Reading a nanobody interface on a forkhead-associated protein

A leucine on a strand of the target, a forkhead-associated protein from Spirochaetales, stands out in a site rich in lysines and aspartates. The binder is a 117-residue nanobody.

Target sequence: MGYKYCSEGHIMDPSWKYCPVCLAPLAGWLLTLDKEGKAHKFYTIHEGKSFLGAGADCELRVLGQGLSRQQAYITIIDGLCNIVDMGNGDCMKVNDVETTRSSLIDGDLIQFGEAVFKIKLL

Starting nanobody: QLQLVESGGGLVQAGGSMRLSCAASGFAAIFDMGWHRQAPGKQRELVAKINDYYTVYDDSVKGRFTISRDNTKNTVYLQMNSLKVEDTAVYYCAALALIDNRLRTYWGQGTQVTVSS

Backbone model:
């Protein structure tokens, strides 16, 4: 009665043949940055809504970066990308501007505490 | 030593042109560079920004100002054409960089641009 994970790290029921998150079109990536500003880890983003956090129920599950269980969510709908901070952890900054919500374009930087991300959009 | 060294400001007649430069030194990783301005009694506002992916312009300067970057020298330029009196402000160079696991904006000292009618 364990869970399994798809190739992109999404939690799956052991009985599923395909990951339902991955069935939505690929729309981009969230990249962690190391202290020298280089991309370190990559997390795929699909069209629709994706929760970002340390919780097992997040489509963008990022561990070891100090994120809350559900830190934020990202939506990519009709080619428009937005992020909304859920207020459960460190305050969100987008391109060094503190905000609770923002549109995102390719290459934007998002920060929660010491966790720094770059978004790449197709 | 992290430095942003601005040059190019001064006095210009309306309709004229001016080019600002900002040289960054000591930065290991700069994600974007740009220009902000602050007129007397107003808040500092973004004028233009450039990174590896895109440029952004404030609506009030679109078509008149052009930002460009020399990546090998970490230098950003702002070409300002068709200047208006309302463009009068202190112009600040800004660089967005990651220092000690924190994303920070570094600011230059500012250069005065004055547009006379």
């Amino acid at each position: 009665m364990g869970y399994k994970y798809c190739s992109e790290g999404h939690i799956m029921d052991p009985s599923w043949k395909y990951c339902p998150v991955c069935l939505a079109p690929l729309a981009g990536w969230l990249l962690t940055l190391d202290k020298e500003g280089k991309a370190h880890k990559f997390y795929t983003i699909h069209e629709g809504k994706s929760f970002l956090g340390a919780g097992a129920d997040c489509e963008l599950r990022v561990l070891g970066q100090g994120l809350s269980r559900q830190q934020a969510y990202i939506t990519i709908i009709d080619g428009l990308c937005n992020i909304v901070d859920m207020g459960n952890g460190d305050c969100m900054k987008v391109n060094d501007v503190e905000t609770t919500r923002s549109s995102l374009i390719d290459g934007d930087l998002i920060q929660f505490g010491e966790a720094v991300f770059k978004i790449k959009l197709l | 030593q992290l430095q942003l060294v601005e040059s190019g400001g001064g006095l210009v007649q309306a309709g004229g042109s001016m080019r600002l430069s900002c040289a960054a030194s000591g930065f290991a990783a700069i994600f974007d560079m740009g220009w902000h301005r602050q007129a007397p009694g107003k808040q500092r506002e973004l004028v233009a920004k450039i990174n590896d992916y895109y440029t952004v312009y404030d609506d009030s300067v679109k078509g008149r100002f052009t930002i460009s970057r020399d990546n090998t020298k970490n230098t950003v330029y702002l070409q300002m054409n068709s200047l208006k009196v309302e463009d009068t402000a202190v112009y600040y160079c800004a660089a967005l960089a990651l220092i000690d696991n924190r994303l920070r904006t570094y600011w230059g000292q500012g250069t005065q641009v004055t547009v006379s009618s």

That leucine is target Leu109; numbering runs sequentially along each chain, not by an antibody scheme. All structures here are computed, and each change in binding reflects a model's assessment of the interface, not a measurement. Every mutation is made in the nanobody and compared with the running best, initially the starting design.

Tyr53 in CDR2 lies against target Asp106, Gly107 and Lys120 and hydrogen-bonds to Lys118. What does aspartate in place of Tyr53 do?

Result: It is expected to reduce affinity, and no reliable pose emerges. Despite the nearby lysines, a short acid probably cannot replace the ring's reach and packing surface.

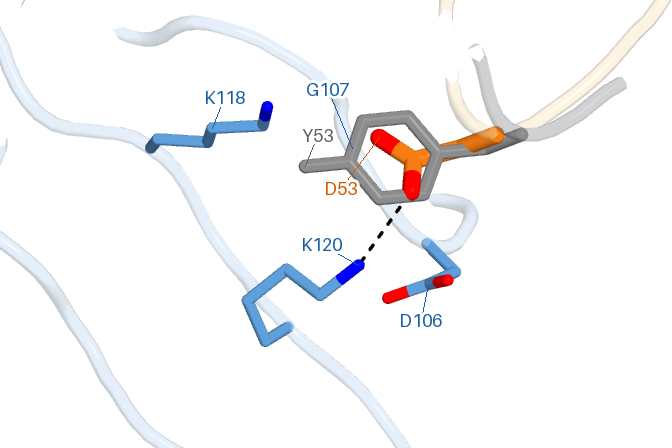
Aspartate (orange) in place of Tyr53 (gray), with target Asp106, Gly107, Lys118 and Lys120 in blue. Dashes in these pictures mark polar contacts in a single prediction; the text goes by what most predictions agree on, which may be fewer bonds.

Leu98 in CDR3 rests on target Lys35. How does phenylalanine in place of Leu98 fare?

Result: It is predicted to be tolerated, but brings no gain and is not kept. The ring contacts target Lys35, Gly37 and Val116, and binder Leu103 also reaches Val116. Leucine may already supply enough hydrophobic surface.

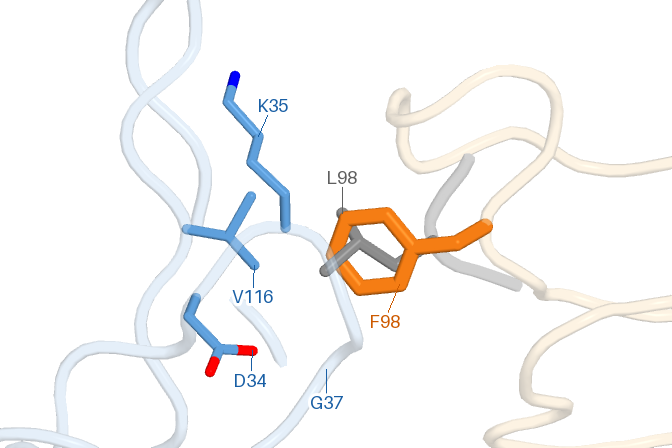
Phenylalanine in place of Leu98, with target Lys35, Gly37 and Val116.

What about glutamate in place of Leu98, beside that same target lysine?

Result: The mutant ranks worse and cannot be placed with confidence. Lysine has a long hydrocarbon stem, and covering it may matter more here than offering an opposite charge.

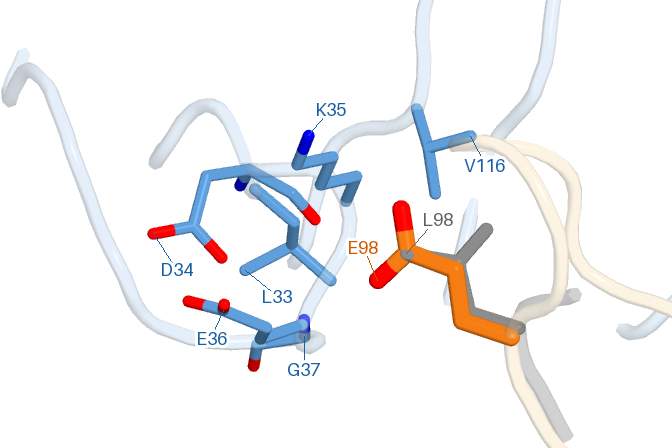
Glutamate in place of Leu98, overlaid on the earlier pose near target Asp34, Lys35 and Glu36.

Asp52 in CDR2 has no consistent contact with the target. What follows from tyrosine in place of Asp52?

Result: This mutant underperforms in silico, and its binding mode is uncertain. The contacts do not explain why, though the aspartate might help shape its loop.

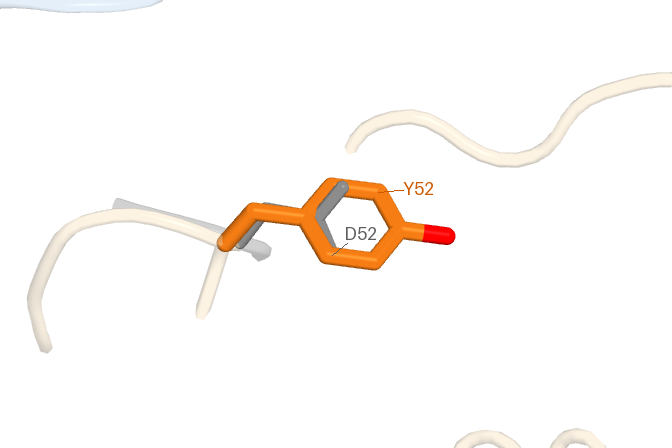
Tyrosine in place of Asp52, with no target residue close enough to draw.

Arg102 in CDR3 sits close to another positive charge, target Lys93. What is the effect of glycine in place of Arg102?

Result: The mutant ranks about the same, so arginine stays. Glycine only brushes target Gln111, while binder Leu103 picks up target Val116. Any repulsion may be mild, or its relief offset by a floppier loop.

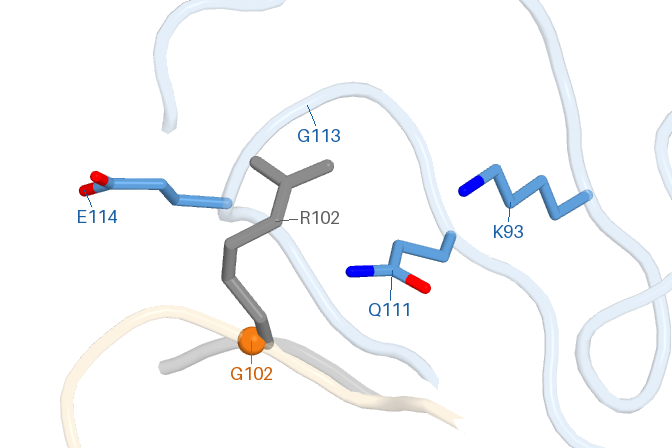
Glycine in place of Arg102, with target Lys93 and Gln111.

Thr105 in CDR3 hydrogen-bonds to target Asp96 through both backbone and side chain. How does asparagine in place of Thr105 compare?

Result: The mutation is predicted to be damaging, leaving no dependable pose. Asparagine can also donate hydrogen bonds, but probably not with the geometry of threonine's hydroxyl.

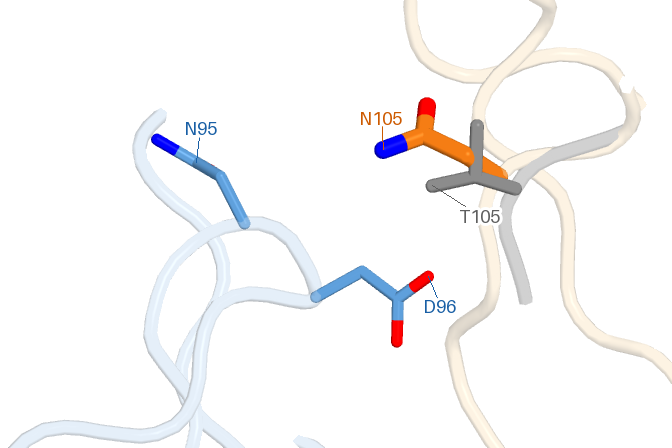
Asparagine in place of Thr105, overlaid on the earlier pose near target Asn95 and Asp96.

Tyr54 in CDR2 leans on target Ile105 and hydrogen-bonds to Asp108. What happens with phenylalanine in place of Tyr54?

Result: It ranks worse, and the complex is poorly defined. Only the hydroxyl is gone, suggesting that a ring this large needs a polar tip to suit its acidic surroundings.

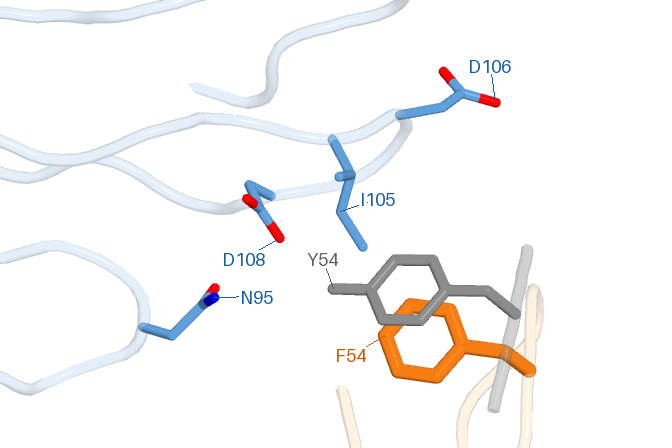
Phenylalanine in place of Tyr54, with target Ile105, Asp106 and Asp108.

Phe31 in CDR1 nestles against target Leu33, Gly37 and Leu109. How does tryptophan in place of Phe31 perform?

Result: Reduced affinity is expected, with no convincing placement on the target. The double ring may be too bulky for a patch that phenylalanine already covers.

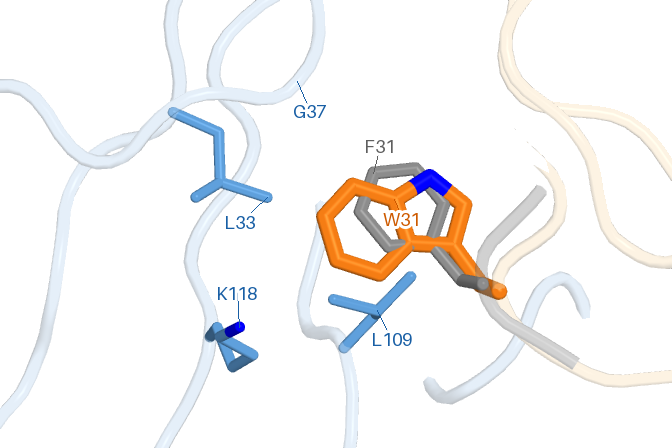
Tryptophan in place of Phe31, with target Leu33, Gly37 and Leu109.

Leu96 in CDR3 contacts target Asn95 and Leu109. What does asparagine in place of Leu96 bring?

Result: The mutant underperforms in silico and lacks a trustworthy pose. Asparagine is similar in size, but its amide is probably a poor partner for the target's leucine.

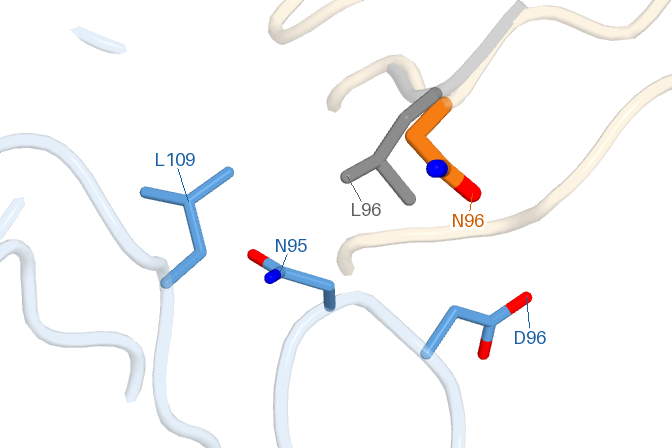
Asparagine in place of Leu96, overlaid on the earlier pose near target Asn95 and Leu109.

Lys49 in CDR2 just grazes target Asn95. Where does tyrosine in place of Lys49 rank?

Result: It ranks worse, and its contacts cannot be read reliably. A rigid ring may fit badly, and it removes a positive charge near target Asp108.

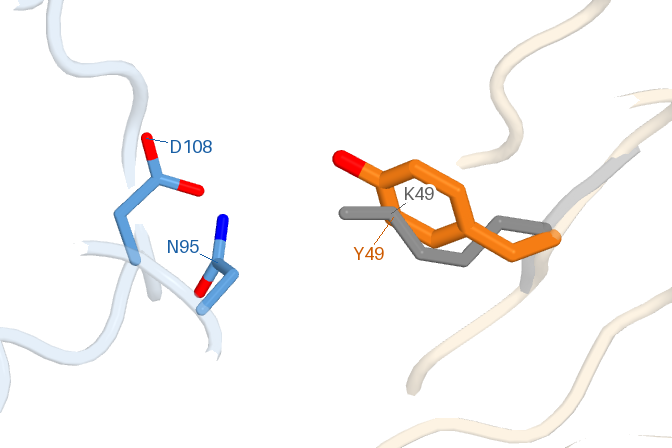
Tyrosine in place of Lys49, overlaid on the earlier pose near target Asn95 and Asp108.

Asp32 in CDR1 makes no persistent target contact. What comes of glutamine in place of Asp32?

Result: The mutation is expected to enhance affinity and joins the running best. Glutamine lightly touches target Asn95 and Asp108. Elsewhere, binder Asn51 gains a hydrogen bond to the backbone of target Asp106, binder Leu98 reaches target Glu36, and binder Arg102 no longer lies close to target Lys93. Removing a negative charge near Asp108 plausibly lets the surfaces settle together.

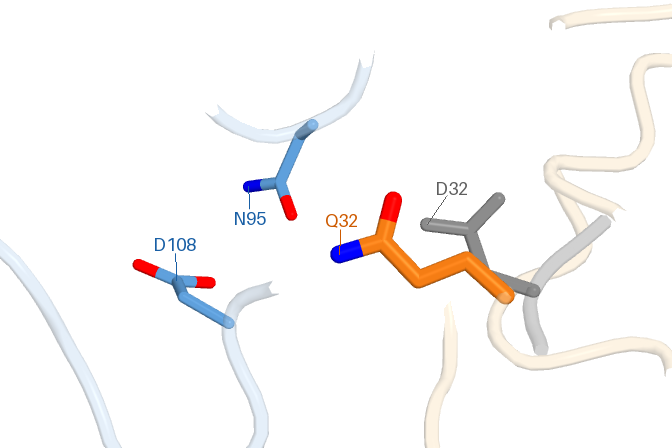
Glutamine in place of Asp32, with target Asn95 and Asp108.

Ala28 in CDR1 also lacks a regular partner on the target. How does asparagine in place of Ala28 fare?

Result: It is predicted to be neutral and is not retained. Asparagine skims target Glu36, which binder Leu98 stops contacting, while binder Asn101 hydrogen-bonds to the backbone of target Glu114. These small shifts may cancel.

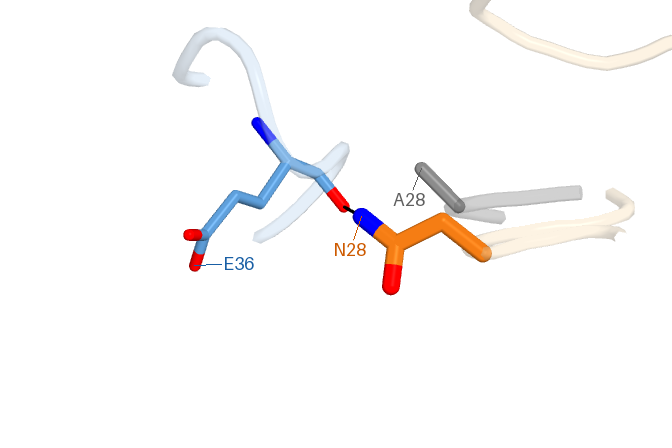
Asparagine in place of Ala28, with target Glu36.

In the running best, Leu98 lies against target Lys35 and Glu36. What does glycine in place of Leu98 do?

Result: The mutant ranks far worse, with no credible pose. Glycine offers no side chain for packing and probably loosens CDR3 too.

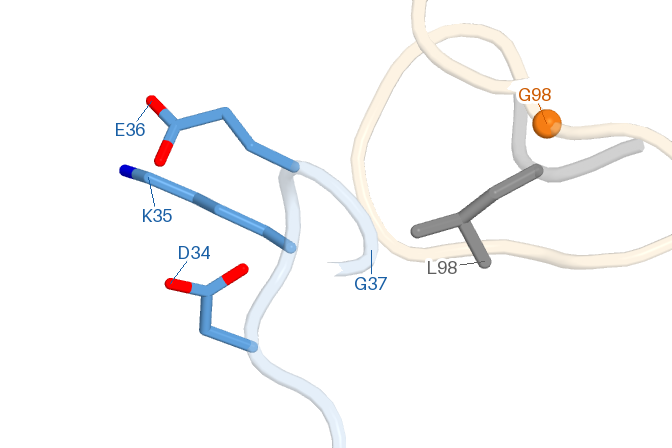
Glycine in place of Leu98, overlaid on the earlier pose near target Lys35 and Glu36.

Binder Leu96 still meets target Asn95 and Leu109. How does asparagine in place of Leu96 behave now that the nanobody carries Gln32?

Result: It is predicted to be severely damaging, and the pose is again unresolved. The gain at position 32 apparently cannot substitute for this hydrophobic contact.

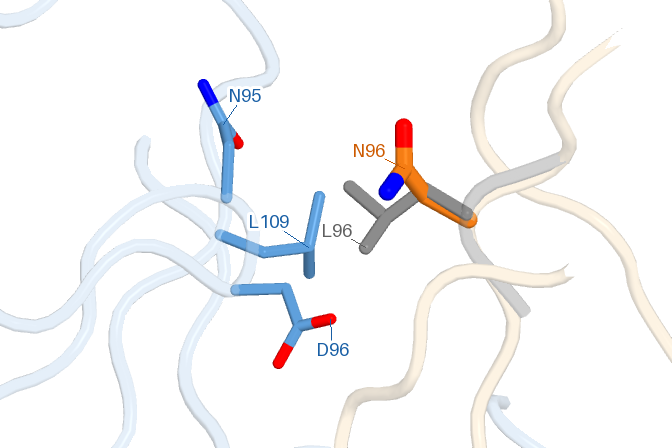
Asparagine in place of Leu96, overlaid on the earlier pose near target Asn95, Asp96 and Leu109.

And serine in place of Leu96, facing the same target residues?

Result: Serine underperforms by a wide margin in silico, yielding no reliable complex. Being small and polar, it likely leaves target Leu109 poorly covered.

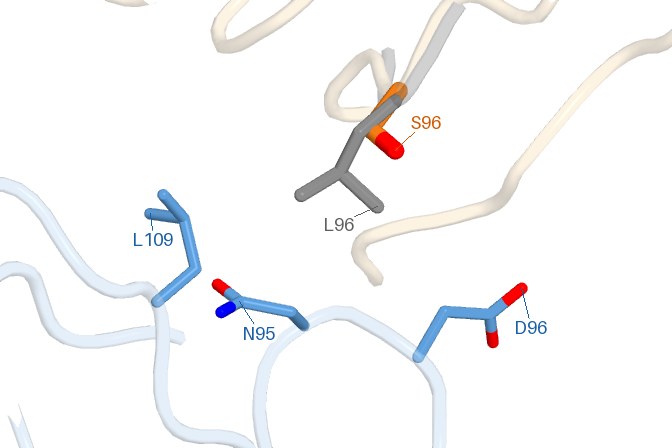
Serine in place of Leu96, overlaid on the earlier pose near target Asn95 and Leu109.

Asn101 in CDR3 rests against target Lys35. What changes with glutamate in place of Asn101?

Result: Predicted affinity is essentially unchanged, and asparagine stays. Glutamate keeps the contact with Lys35 but forms no salt bridge, and binder Leu98 loses its hold on that lysine. Any charge attraction may be offset by the lost packing.

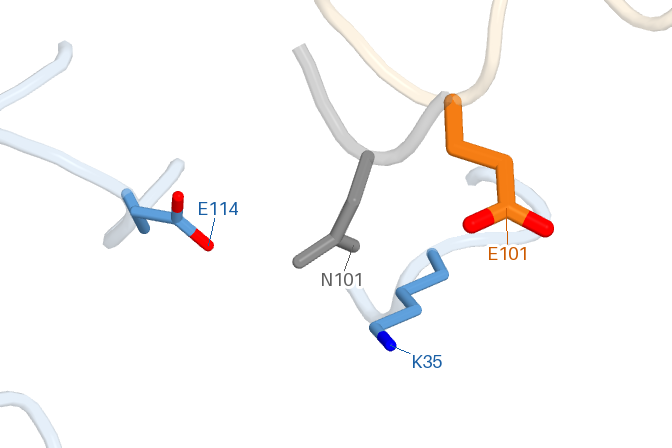
Glutamate in place of Asn101, with target Lys35 and Glu114.

Binder Lys49 still has only a glancing contact with target Asn95. How does arginine in place of Lys49 compare?

Result: The mutation is predicted to be advantageous and is carried forward alongside Gln32. Arginine forms a salt bridge with target Asp108. Its longer side chain and broad guanidinium group probably reach the carboxylate where lysine does not.

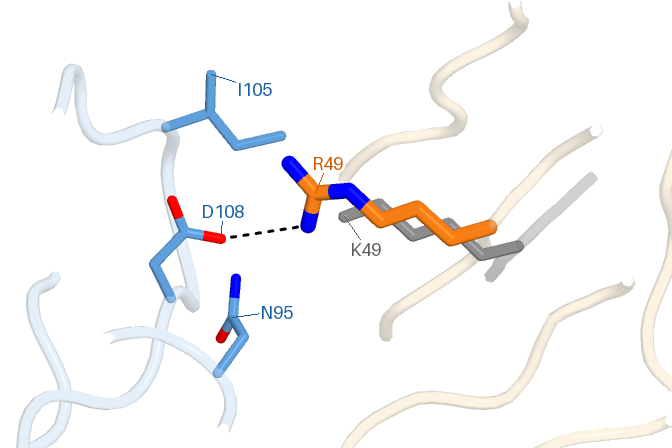
Arginine in place of Lys49, with target Asn95, Ile105 and Asp108.

In this running best, Leu98 contacts target Lys35. What follows from asparagine in place of Leu98?

Result: It is expected to reduce affinity sharply, and no clear binding mode remains. Similar size seems insufficient, since only the hydrophobic replacement has been tolerated here.

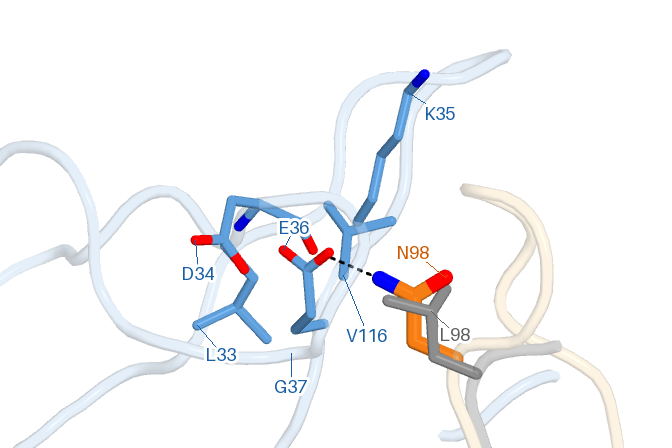
Asparagine in place of Leu98, overlaid on the earlier pose near target Lys35, Glu36 and Val116.

Binder Tyr54 now lies against target Ile105 and Asp106, without its earlier hydrogen bond to Asp108. What does valine in place of Tyr54 do?

Result: The mutant outperforms the running best in silico and replaces it. Valine keeps the contact with Ile105, and binder Tyr53 adds packing against target Lys118. With binder Arg49 engaging Asp108, a compact side chain may fit better than a ring. Phenylalanine, which keeps the bulk, was tried only in the starting design, so size and background cannot be separated.

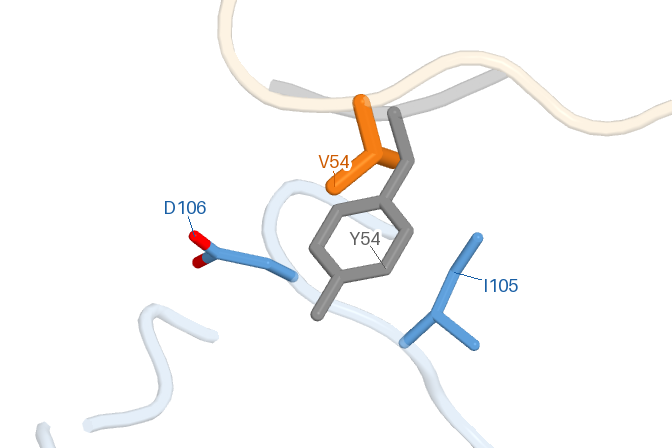
Valine in place of Tyr54, with target Ile105 and Asp106.

The overall best carries glutamine in place of Asp32, arginine in place of Lys49 and valine in place of Tyr54. It ranks far better than the start, and its interface is predicted with confidence.

Final nanobody: QLQLVESGGGLVQAGGSMRLSCAASGFAAIFQMGWHRQAPGKQRELVARINDYVTVYDDSVKGRFTISRDNTKNTVYLQMNSLKVEDTAVYYCAALALIDNRLRTYWGQGTQVTVSS

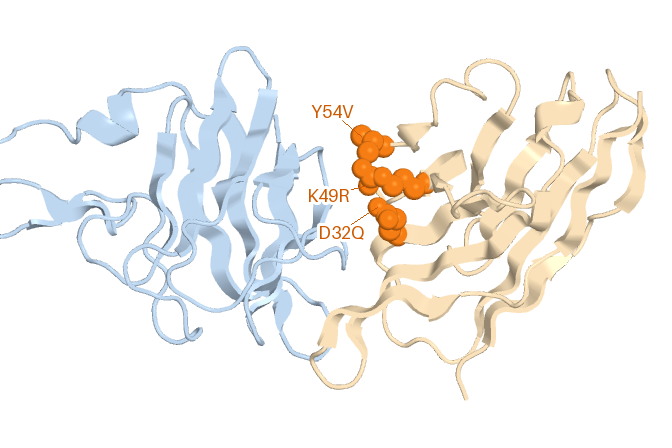
The final complex, with the target pale blue, the nanobody pale orange and its Gln32, Arg49 and Val54 side chains as orange spheres.

Against this target, the predictions favor a hydrophobic cluster of binder Phe31, Leu96 and Leu103 around target Leu109, with leucine or phenylalanine at binder position 98 covering target Lys35. Near target Asp108 they favor arginine at binder position 49 and neutral glutamine over aspartate at 32. In that setting valine suits position 54, sharing target Ile105 with binder Val56. Three polar pairings complete the interface: binder Tyr53 with target Lys118, binder Asn51 with the backbone of target Asp106, and binder Thr105 with target Asp96.

Binder positions 28, 101 and 102 appear permissive, on the evidence of one mutation each. The predictions disfavor polar residues at 96 and 98, glycine at 98, tryptophan at 31, tyrosine at 49 or 52, aspartate at 53, asparagine at 105 and, at least in the starting design, phenylalanine at 54.